The target is the Activator of Hsp90 ATPase homologue 1/2-like C-terminal domain-containing protein from Pseudomonadota.

Target sequence: MSEKRSAPFVIERTFSAPRALVYAALTEARHLSQWMAPAGMEITQCKVDARVGGTFHYAMKARGFAAAPTMWGKWTFRELEAPRRLVAVVQFSDADGGVTRHPLAPQWPLLTLSTTTLGEAPGGTLMQVEWRALDANAGEQATFDASHAAMTMGWRATMDVLDGYLQQHK

Starting minibinder sequence: MLEVYYDEEKGYVVYIDSDEGEFEYRFKYYADFIFFIAYVAKSTDEEVAREALEALKRLVTPEELAGIIAFKL

Backbone model:
């Protein structure tokens, strides 16, 4: 018998770009506003205060389809050690920066903690990400734990977009 | 009206025909395709929203949906 409390979600990837550029792409509005939205959507607000206690607060919307909702997200920075380490609390958000629940999974944790480290690798940067639920109840933790495969899929797709962006800007 | 499909030339496609007009969104990555369908399920166009939810039920489990959307934040 074991009570299965999850390990955090952990994943890594190498980019053919210097650490300073990768770090800037994760912390500067001029970069975040260009690569974070998937195709067909656009970032409609992007505010970054990259300091401990500061936030990244953003909105995205489908291009052209007015009936589509505006989706908001927010990071609150806990640690910033350029160019090697970024720790942020991650949440869904409303327009005022308030915490909101996952729009389709009511048991998703309200807050998660993302830890990103950037190391040297041959010809580039090794990015390692750890993501864990914060203060989650049992149902929320179970939902987070059950989602690791889907999180891998989403992370890889997003990082492929970032990789393309970095190649154009290096 | 909302239709979703894969086309060898276009990739994953979300097509919307609404009072606003016709829209075609193309995605290279399955995760972005699912995220977009989930996102438009919250649209104020009730037919598009309903059809998007029906598509999601055919395409993903609740756990897959949760994880894909959460990371796109």
């Amino acid at each position: 018998m074991s009570e299965k409390r999850s390990a955090p979600f952990v994943i890594e990837r190498t980019f053919s770009a210097p650490r300073a550029l990768v770090y800037a792409a994760l912390t500067e509005a001029r970069h975040l506003s260009q690569w974070m939205a998937p195709a067909g959507m656009e970032i409609t607000q992007c505010k970054v205060d990259a300091r401990v206690g500061g936030t990244f607060h953003y909105a995205m919307k489908a291009r052209g389809f007015a009936a589509a909702p505006t989706m908001w997200g927010k990071w609150t920075f806990r640690e910033l050690e350029a160019p090697r380490r970024l720790v942020a609390v991650v949440q869904f958000s409303d327009a005022d920066g308030g915490v909101t629940r996952h729009p389709l999974a009511p048991q998703w944790p309200l807050l998660t903690l993302s830890t990103t480290t950037l190391g040297e690798a041959p010809g580039g940067t090794l990015m390692q990400v750890e993501w864990r639920a914060l203060d989650a109840n049992a149902g929320e933790q179970a939902t987070f734990d059950a989602s690791h495969a889907a999180m891998t899929m989403g992370w890889r797709a997003t990082m492929d977009v970032l990789d393309g962006y970095l190649q154009q800007h290096k | 009206m909302l239709e979703v499909y894969y086309d060898e030339e276009k990739g994953y496609v979300v097509y919307i025909d609404s009072d606003e007009g016709e829209f075609e969104y193309r995605f290279k990555y399955y995760a972005d395709f699912i995220f977009f369908i989930a996102y438009v399920a919250k649209s104020t166009d009730e037919e598009v929203a309903r059809e998007a939810l029906e598509a999601l039920k055919r395409l993903v489990t609740p756990e897959e949906l949760a994880g894909i959307i959460a990371f796109k934040l």

All structures here are modelled, and every effect on binding is a prediction rather than a measurement.

Is the E63L/E64D mutant predicted to bind better than the starting design?

Result: No, predicted comparable. In the binder's third helix, Leu63 touches target Ala146 as the glutamate does, but loses a backbone hydrogen bond to target Ser147. The shorter Asp64 settles against target Ala150, which Glu64 only grazes. The starting design remains the best so far.

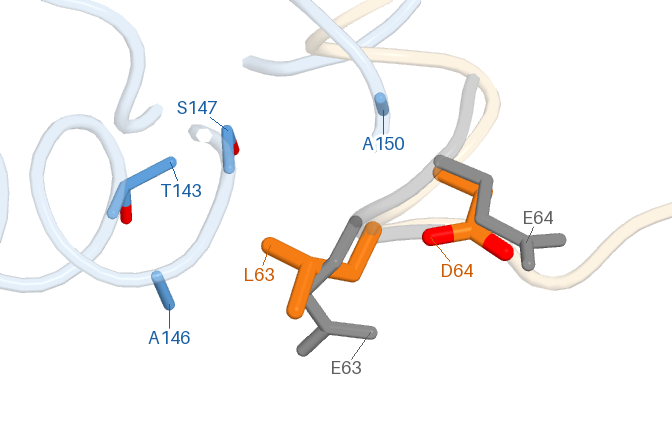
E63L/E64D beside target Thr143, Ala146, Ser147 and Ala150, with old side chains in gray, new ones in orange and target residues in blue. The close-ups each come from a single predicted structure, whose polar contacts are dashed; some don't hold up in repeat predictions, and the text doesn't count them.

Is K42L/F71L expected to be affinity-enhancing, affinity-reducing or affinity-neutral?

Result: Affinity-enhancing, as modelled. In the binder's first helix, Leu42 keeps the lysine's contacts with target Pro69, Pro103 and Leu104 but gives up its hydrogen bond to the Pro103 backbone. An uncharged side chain plausibly suits this nonpolar patch. In the third helix, Leu71 still meets target Trp131, Gly154 and Trp155 and adds Met151. Neither swap can be credited alone, and both are carried forward in the best design so far.

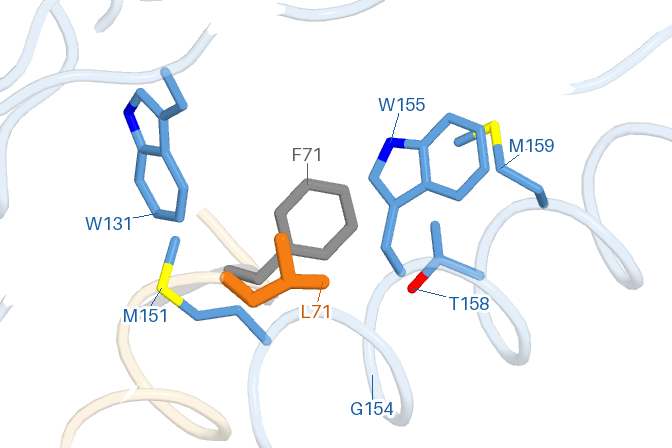
F71L among target Trp131, Met151, Gly154 and Trp155.

Does E20I/A70W turn the best design so far into a better or a worse predicted binder?

Result: Neither; it stays comparable. In the third helix, Trp70 keeps the alanine's contact with target Trp108 and trades Phe92 for Trp131 and Met151. The binder's loop residue Ile20 stays against target Phe65 and Ala66 but cannot make the glutamate's hydrogen bonds to the backbone of target Ala66 and Ala67. Gain and loss may cancel, and neither swap is kept.

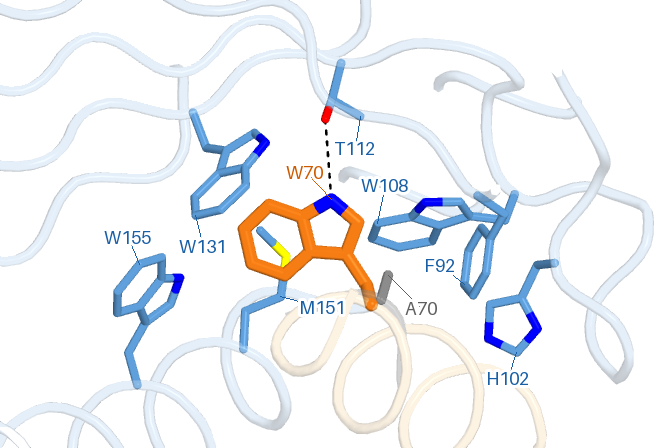
A70W with target Phe92, Trp108, Trp131 and Met151.

Is the A38I/L73T mutant predicted to be the better binder here?

Result: No, predicted comparable. Though larger than alanine, Ile38 in the first helix only brushes target His102 and Leu104. At the binder's tail, Thr73 keeps a backbone hydrogen bond to target Tyr58 and contact with Phe92, adding Met60 but losing the bond to Trp75. Leucine seems dispensable there. The best design so far is unchanged.

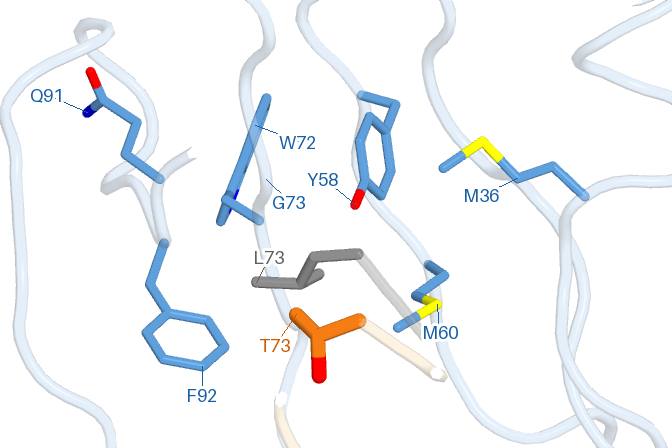
L73T near target Tyr58, Met60 and Phe92.

How do the predictions categorise F35W/L42F: affinity-enhancing, affinity-reducing or affinity-neutral?

Result: Predicted affinity-neutral. Both swaps enlarge nonpolar side chains on the binder's first helix. Trp35 covers the same target residues as the phenylalanine, namely Pro38, Met41, Met60 and Met71. Phe42 holds target Pro103 and Leu104 while exchanging Pro69 for His102. These sites appear to accept extra bulk without rewarding it, and the mutant is set aside.

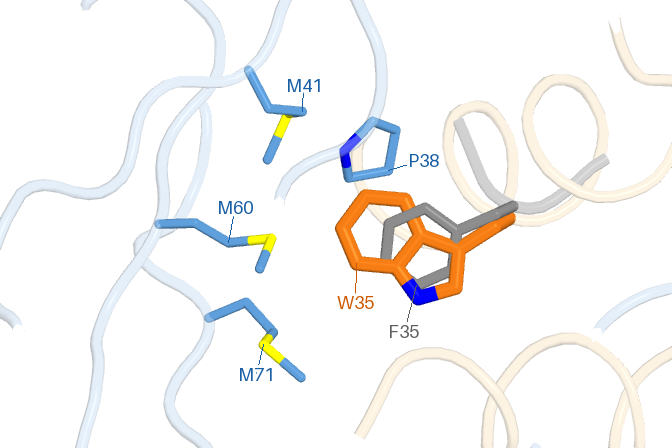
F35W against target Pro38, Met41, Met60 and Met71.

Would A31V/A38Y make a better or a worse binder in the models?

Result: A worse predicted binder. On the first helix, Val31 adds target Gly154 to the alanine's contact with Met153. Tyr38 reaches target Met71, His102 and Leu104 and hydrogen-bonds to His102, where alanine hardly engages. However, binder Tyr30, Leu42 and Ser43 lose target Met153, Leu104 and Ala68, respectively. The larger side chains may push the helix out of its seat, and both are dropped.

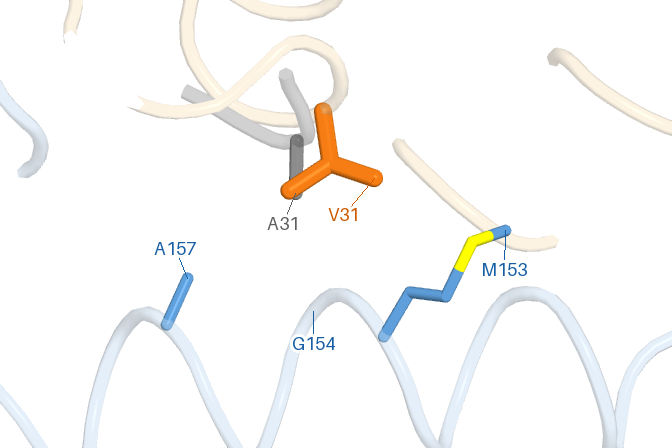
A31V beside target Met153, Gly154 and Ala157.

Is Y29D/Y30F predicted to bind better than the best design so far?

Result: No, predicted worse. Binder Tyr29, in the loop before the first helix, lies against target Ala157 and Asp160 and hydrogen-bonds to the latter. Asp29 loses that bond and puts a negative charge beside Asp160, which probably repels it. Next door, binder Phe30 fails to hold the tyrosine's contact with target Met153. Either change could contribute, and neither is kept.

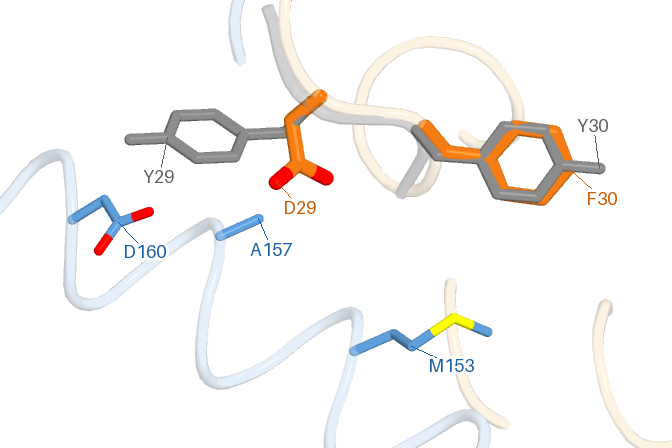
Y29D/Y30F facing target Met153, Ala157 and Asp160.

Is S18N/Y25F computed to enhance affinity, reduce it or leave it alone?

Result: Computed to be affinity-neutral. Binder loop position 18 only skims target Phe65 with either residue. On the binder's third strand, removing the Tyr25 hydroxyl removes hydrogen bonds to the backbone of target Arg63 and Phe65. Those bonds seem to contribute little, perhaps because water can replace them. The best design so far stands.

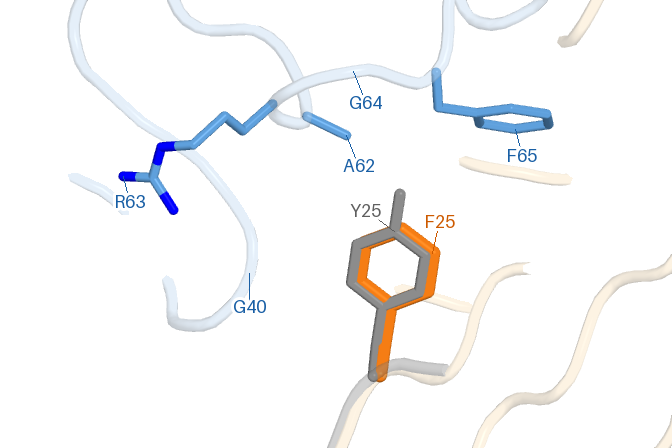
Y25F near target Gly40, Arg63 and Phe65.

Should we expect a better or a worse binder from F23T/V48L?

Result: Neither; predicted binding stays comparable. On the third strand, Thr23 keeps target Gly64 but loses the phenylalanine's contact with target Phe65. In the second helix, Leu48 also lets go of Phe65, and binder Glu20 loses its hydrogen bonds to the same target loop. A looser hold on this loop appears tolerable, but the swaps are not adopted.

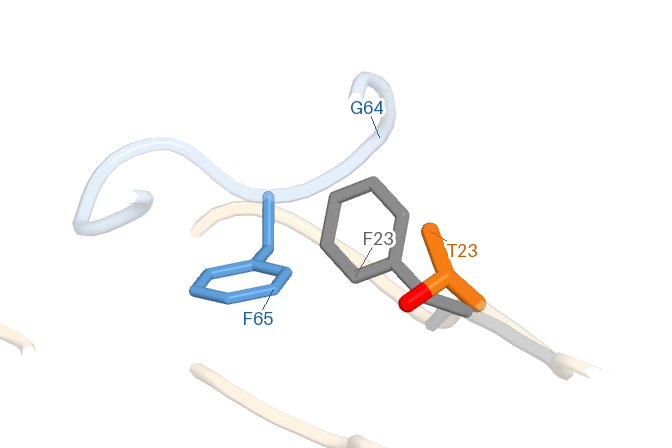
F23T beside target Gly64 and Phe65.

Is the V40S/L73A mutant predicted to be the better binder?

Result: No, predicted comparable. Val40 in the first helix has only a glancing contact with target Phe65, so serine has little to lose. At the tail, Ala73 retains target Phe92 and the backbone hydrogen bond to Tyr58, though not the bond to Trp75. Backbone bonding needs no large side chain, which may explain the tolerance. Neither swap goes forward.

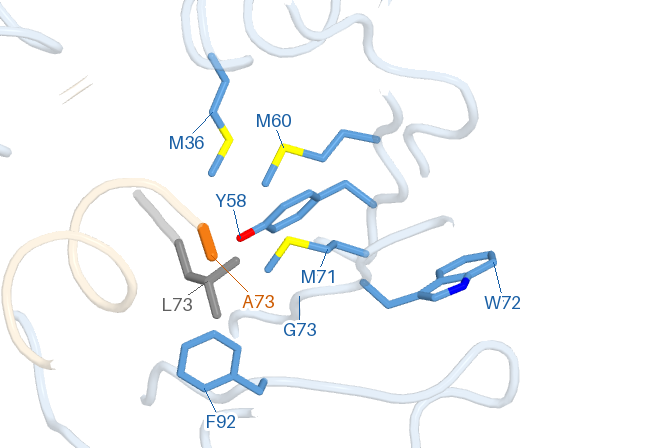
L73A among target Tyr58, Met60, Met71 and Phe92.

Which predicted category fits E20V/S43L: affinity-enhancing, affinity-reducing or affinity-neutral?

Result: Affinity-neutral in the models. Both positions lie in binder loops. Val20 keeps target Phe65 but gives up Ala66 and the glutamate's hydrogen bonds. Leu43 also keeps Phe65, trading the serine's contacts with target Ala67 and Ala68 for Pro69. Greasier side chains bring no evident benefit along this target loop, and the best design so far stays.

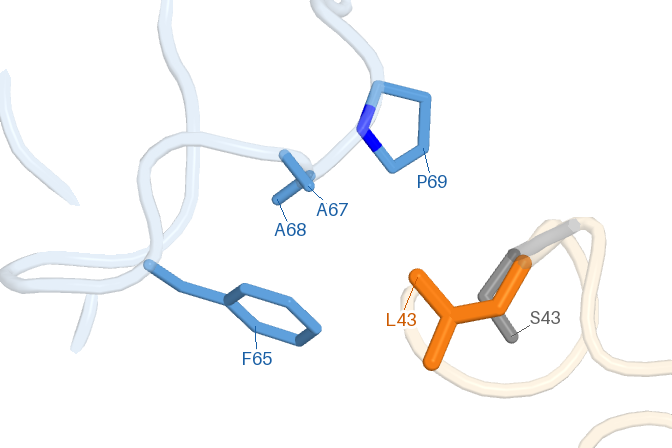
S43L alongside target Phe65, Ala67, Ala68 and Pro69.

Could you assess whether E20Q/F35I gives a better or a worse predicted binder?

Result: A worse one. In the first helix, Ile35 reaches only target Pro38, whereas phenylalanine also spans Met41, Met60 and Met71. Binder Gln20 retains just a hydrogen bond to the backbone of target Ala67. Since mutants with isoleucine or valine at 20 hold level, as does one with tryptophan at 35, the likelier cause is losing an aromatic ring among the methionines. Both swaps are discarded.

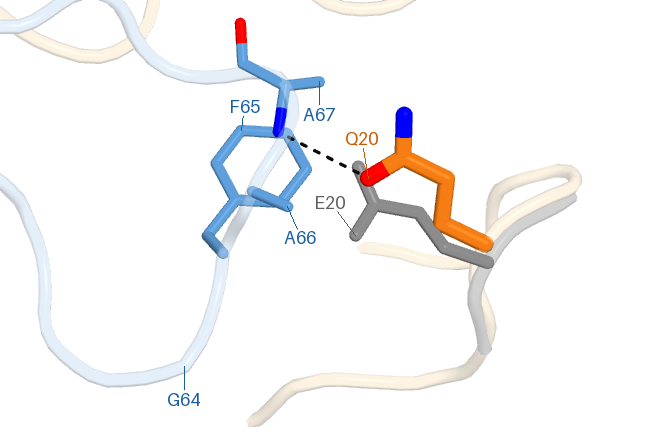
E20Q beside target Gly64, Phe65, Ala66 and Ala67.

Is S43D/K72H predicted to improve on the best design so far?

Result: No, predicted comparable. Binder loop residue Asp43 keeps target Phe65 but leaves Ala67 and Ala68. At the end of the third helix, His72 stays against target Pro38 without the lysine's hydrogen bond to Thr158. New contacts elsewhere, including binder Leu53 with target Leu104, may compensate. The swaps are left behind.

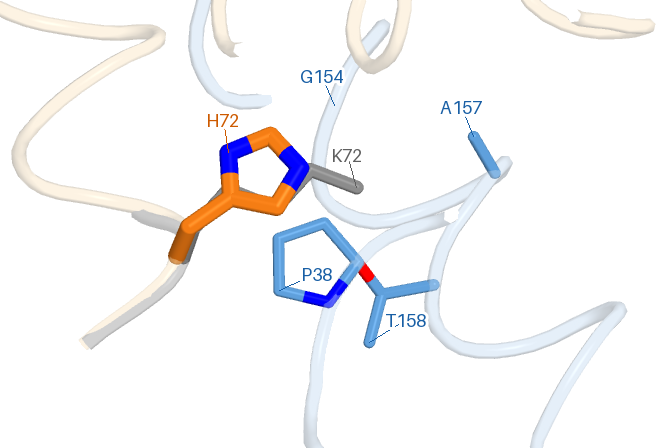
K72H near target Pro38, Gly154, Ala157 and Thr158.

In the models, is F23S/S43F affinity-enhancing, affinity-reducing or affinity-neutral?

Result: Predicted affinity-neutral. The binder loses a ring on its third strand and gains one in a loop. Ser23 keeps target Phe65 but loses Gly64, while Phe43 adds target Pro69 to the serine's contacts with Phe65, Ala67 and Ala68. This target loop again seems undemanding about its partners, and the best design so far is unchanged.

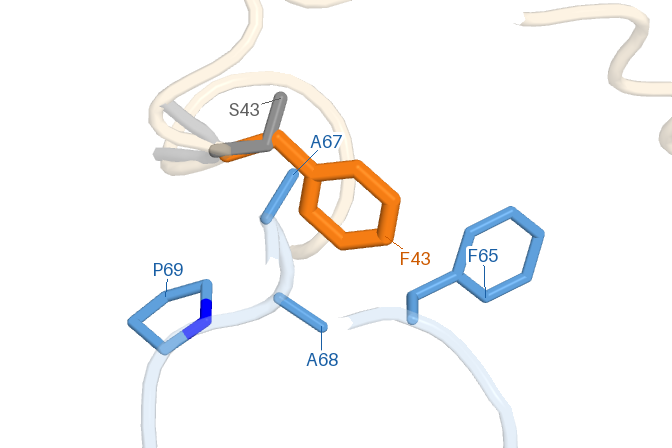
S43F against target Phe65, Ala67, Ala68 and Pro69.

Does F36I/L71F lead to a better or a worse computed binder?

Result: Neither; it remains comparable. In the first helix, Ile36 keeps target Gly40 and Met41 but loses Ala62. Phenylalanine restored at binder position 71 retains target Trp131, Gly154 and Trp155 and exchanges Met151 for Thr158. This hints that K42L matters more in the earlier K42L/F71L gain, though the accompanying F36I prevents a clean test. Phe36 and Leu71 stay in the binder.

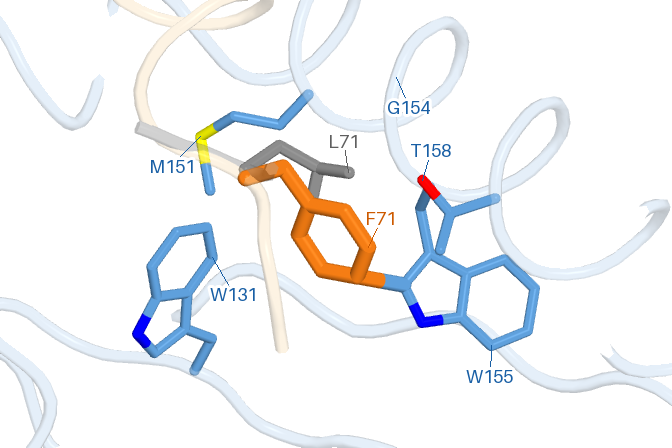
L71F among target Trp131, Met151, Gly154, Trp155 and Thr158.

Is the E63S/L71S mutant predicted to be the better binder here?

Result: Yes, predicted better. In the third helix, Ser63 preserves the glutamate's contact with target Ala146 and its backbone hydrogen bond to Ser147. Ser71 keeps target Met151 and Gly154 but no longer reaches Trp131 or Trp155. Meanwhile, binder Lys72 gains a hydrogen bond to the backbone of target Gly154. A small residue may let the helix sit more comfortably, though the contacts do not fully explain the gain. Both swaps join the best design so far.

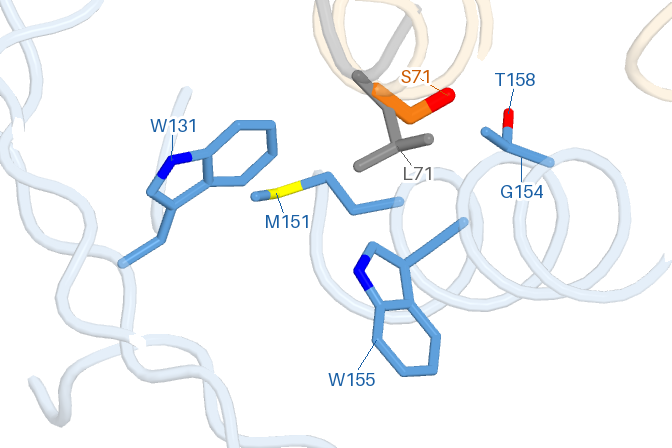
L71S with target Trp131, Met151, Gly154 and Trp155.

How is A66R/K72L expected to affect affinity: enhancing, reducing or neutral?

Result: Affinity-reducing, by prediction. In the third helix, position 66 makes only faint contact as either alanine or arginine. Leu72 keeps target Pro38 and gains Met60, Met71 and Phe92, but forfeits the lysine's hydrogen bonds to Thr158 and the Gly154 backbone. Binder Phe35 also loses target Met60. Because the His72 mutant loses the Thr158 bond without evident cost, leucine's intrusion near Phe35 or the lost Gly154 bond may matter more, and the bulky arginine could contribute too. Neither swap is kept.

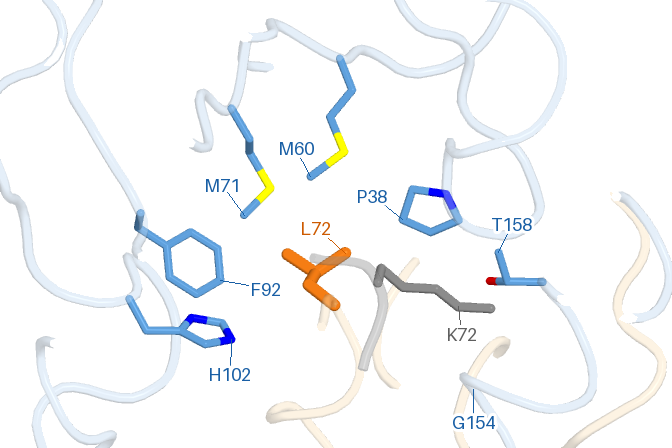
K72L among target Pro38, Met60, Met71, Phe92, Gly154 and Thr158.

Does D32M/Y39Q turn the best design so far into a better or a worse predicted binder?

Result: A better predicted binder. In the first helix, Asp32 touches only target Ala39, whereas Met32 spans Pro38, Ala39, Ala157 and Val161, a nonpolar patch that should suit methionine more than a charged group. Binder Gln39 keeps target Met41 and Met71 but releases the tyrosine's other contacts, including hydrogen bonds to the backbone of Ala62 and Pro69. It bonds to target His102 instead. The swaps' contributions cannot be separated, and both are carried forward.

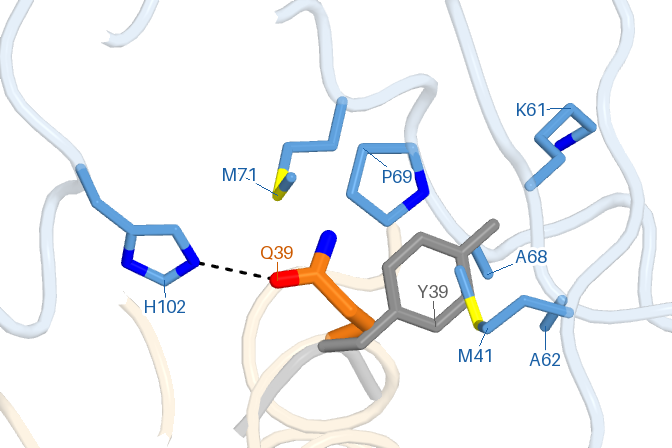
Y39Q with target Met41, Ala62, Pro69, Met71 and His102.

Which design ranks highest overall?

It is D32M/Y39Q/K42L/E63S/F71S, which is predicted to bind far better than the starting design and has a confidently modelled interface.

Final sequence: MLEVYYDEEKGYVVYIDSDEGEFEYRFKYYAMFIFFIAQVALSTDEEVAREALEALKRLVTPSELAGIIASKL

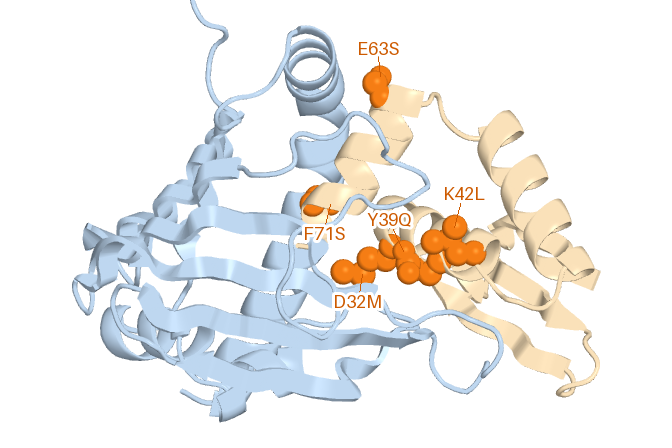
The whole final complex, with the target in pale blue, the binder in pale orange and the side chains that differ from the start as orange spheres.

What does this target want from a binder?

The predictions favor a largely nonpolar face on the binder's first helix, although paired swaps make each single-position preference an inference. Position 35 appears to need an aromatic ring, phenylalanine or tryptophan, against target Met41, Met60 and Met71. The favored design has methionine at 32 bridging target Pro38 and Val161, and leucine at 42 beside target Pro69, Pro103 and Leu104, both replacing charged residues. Glutamine at 39 supplies a polar partner for target His102.

On the third helix, the predictions favor small serines at 63 and 71, with Lys72 hydrogen-bonding to target Gly154 and Thr158. Binder Ile69 rests against target Phe92, His102 and Leu104, and the backbone of residue 73 bonds to target Tyr58 with every side chain tried. Ahead of the first helix, binder Tyr29 pairs with target Asp160, and neighboring Tyr30 meets target Met153. Binder positions 20, 23, 25 and 43, facing the target loop around Phe65, tolerate varied side chains without predicted gain.

The changes to avoid are those in the mutants predicted to bind worse: a negative charge near target Asp160 along with loss of Tyr30, added bulk at both 31 and 38, loss of the ring at 35, and leucine at 72 together with arginine at 66. Reaching more target residues is not reliably better, since Tyr38 and Leu72 do so in disfavored mutants, while Gln39 and Ser71 reach fewer in favored ones.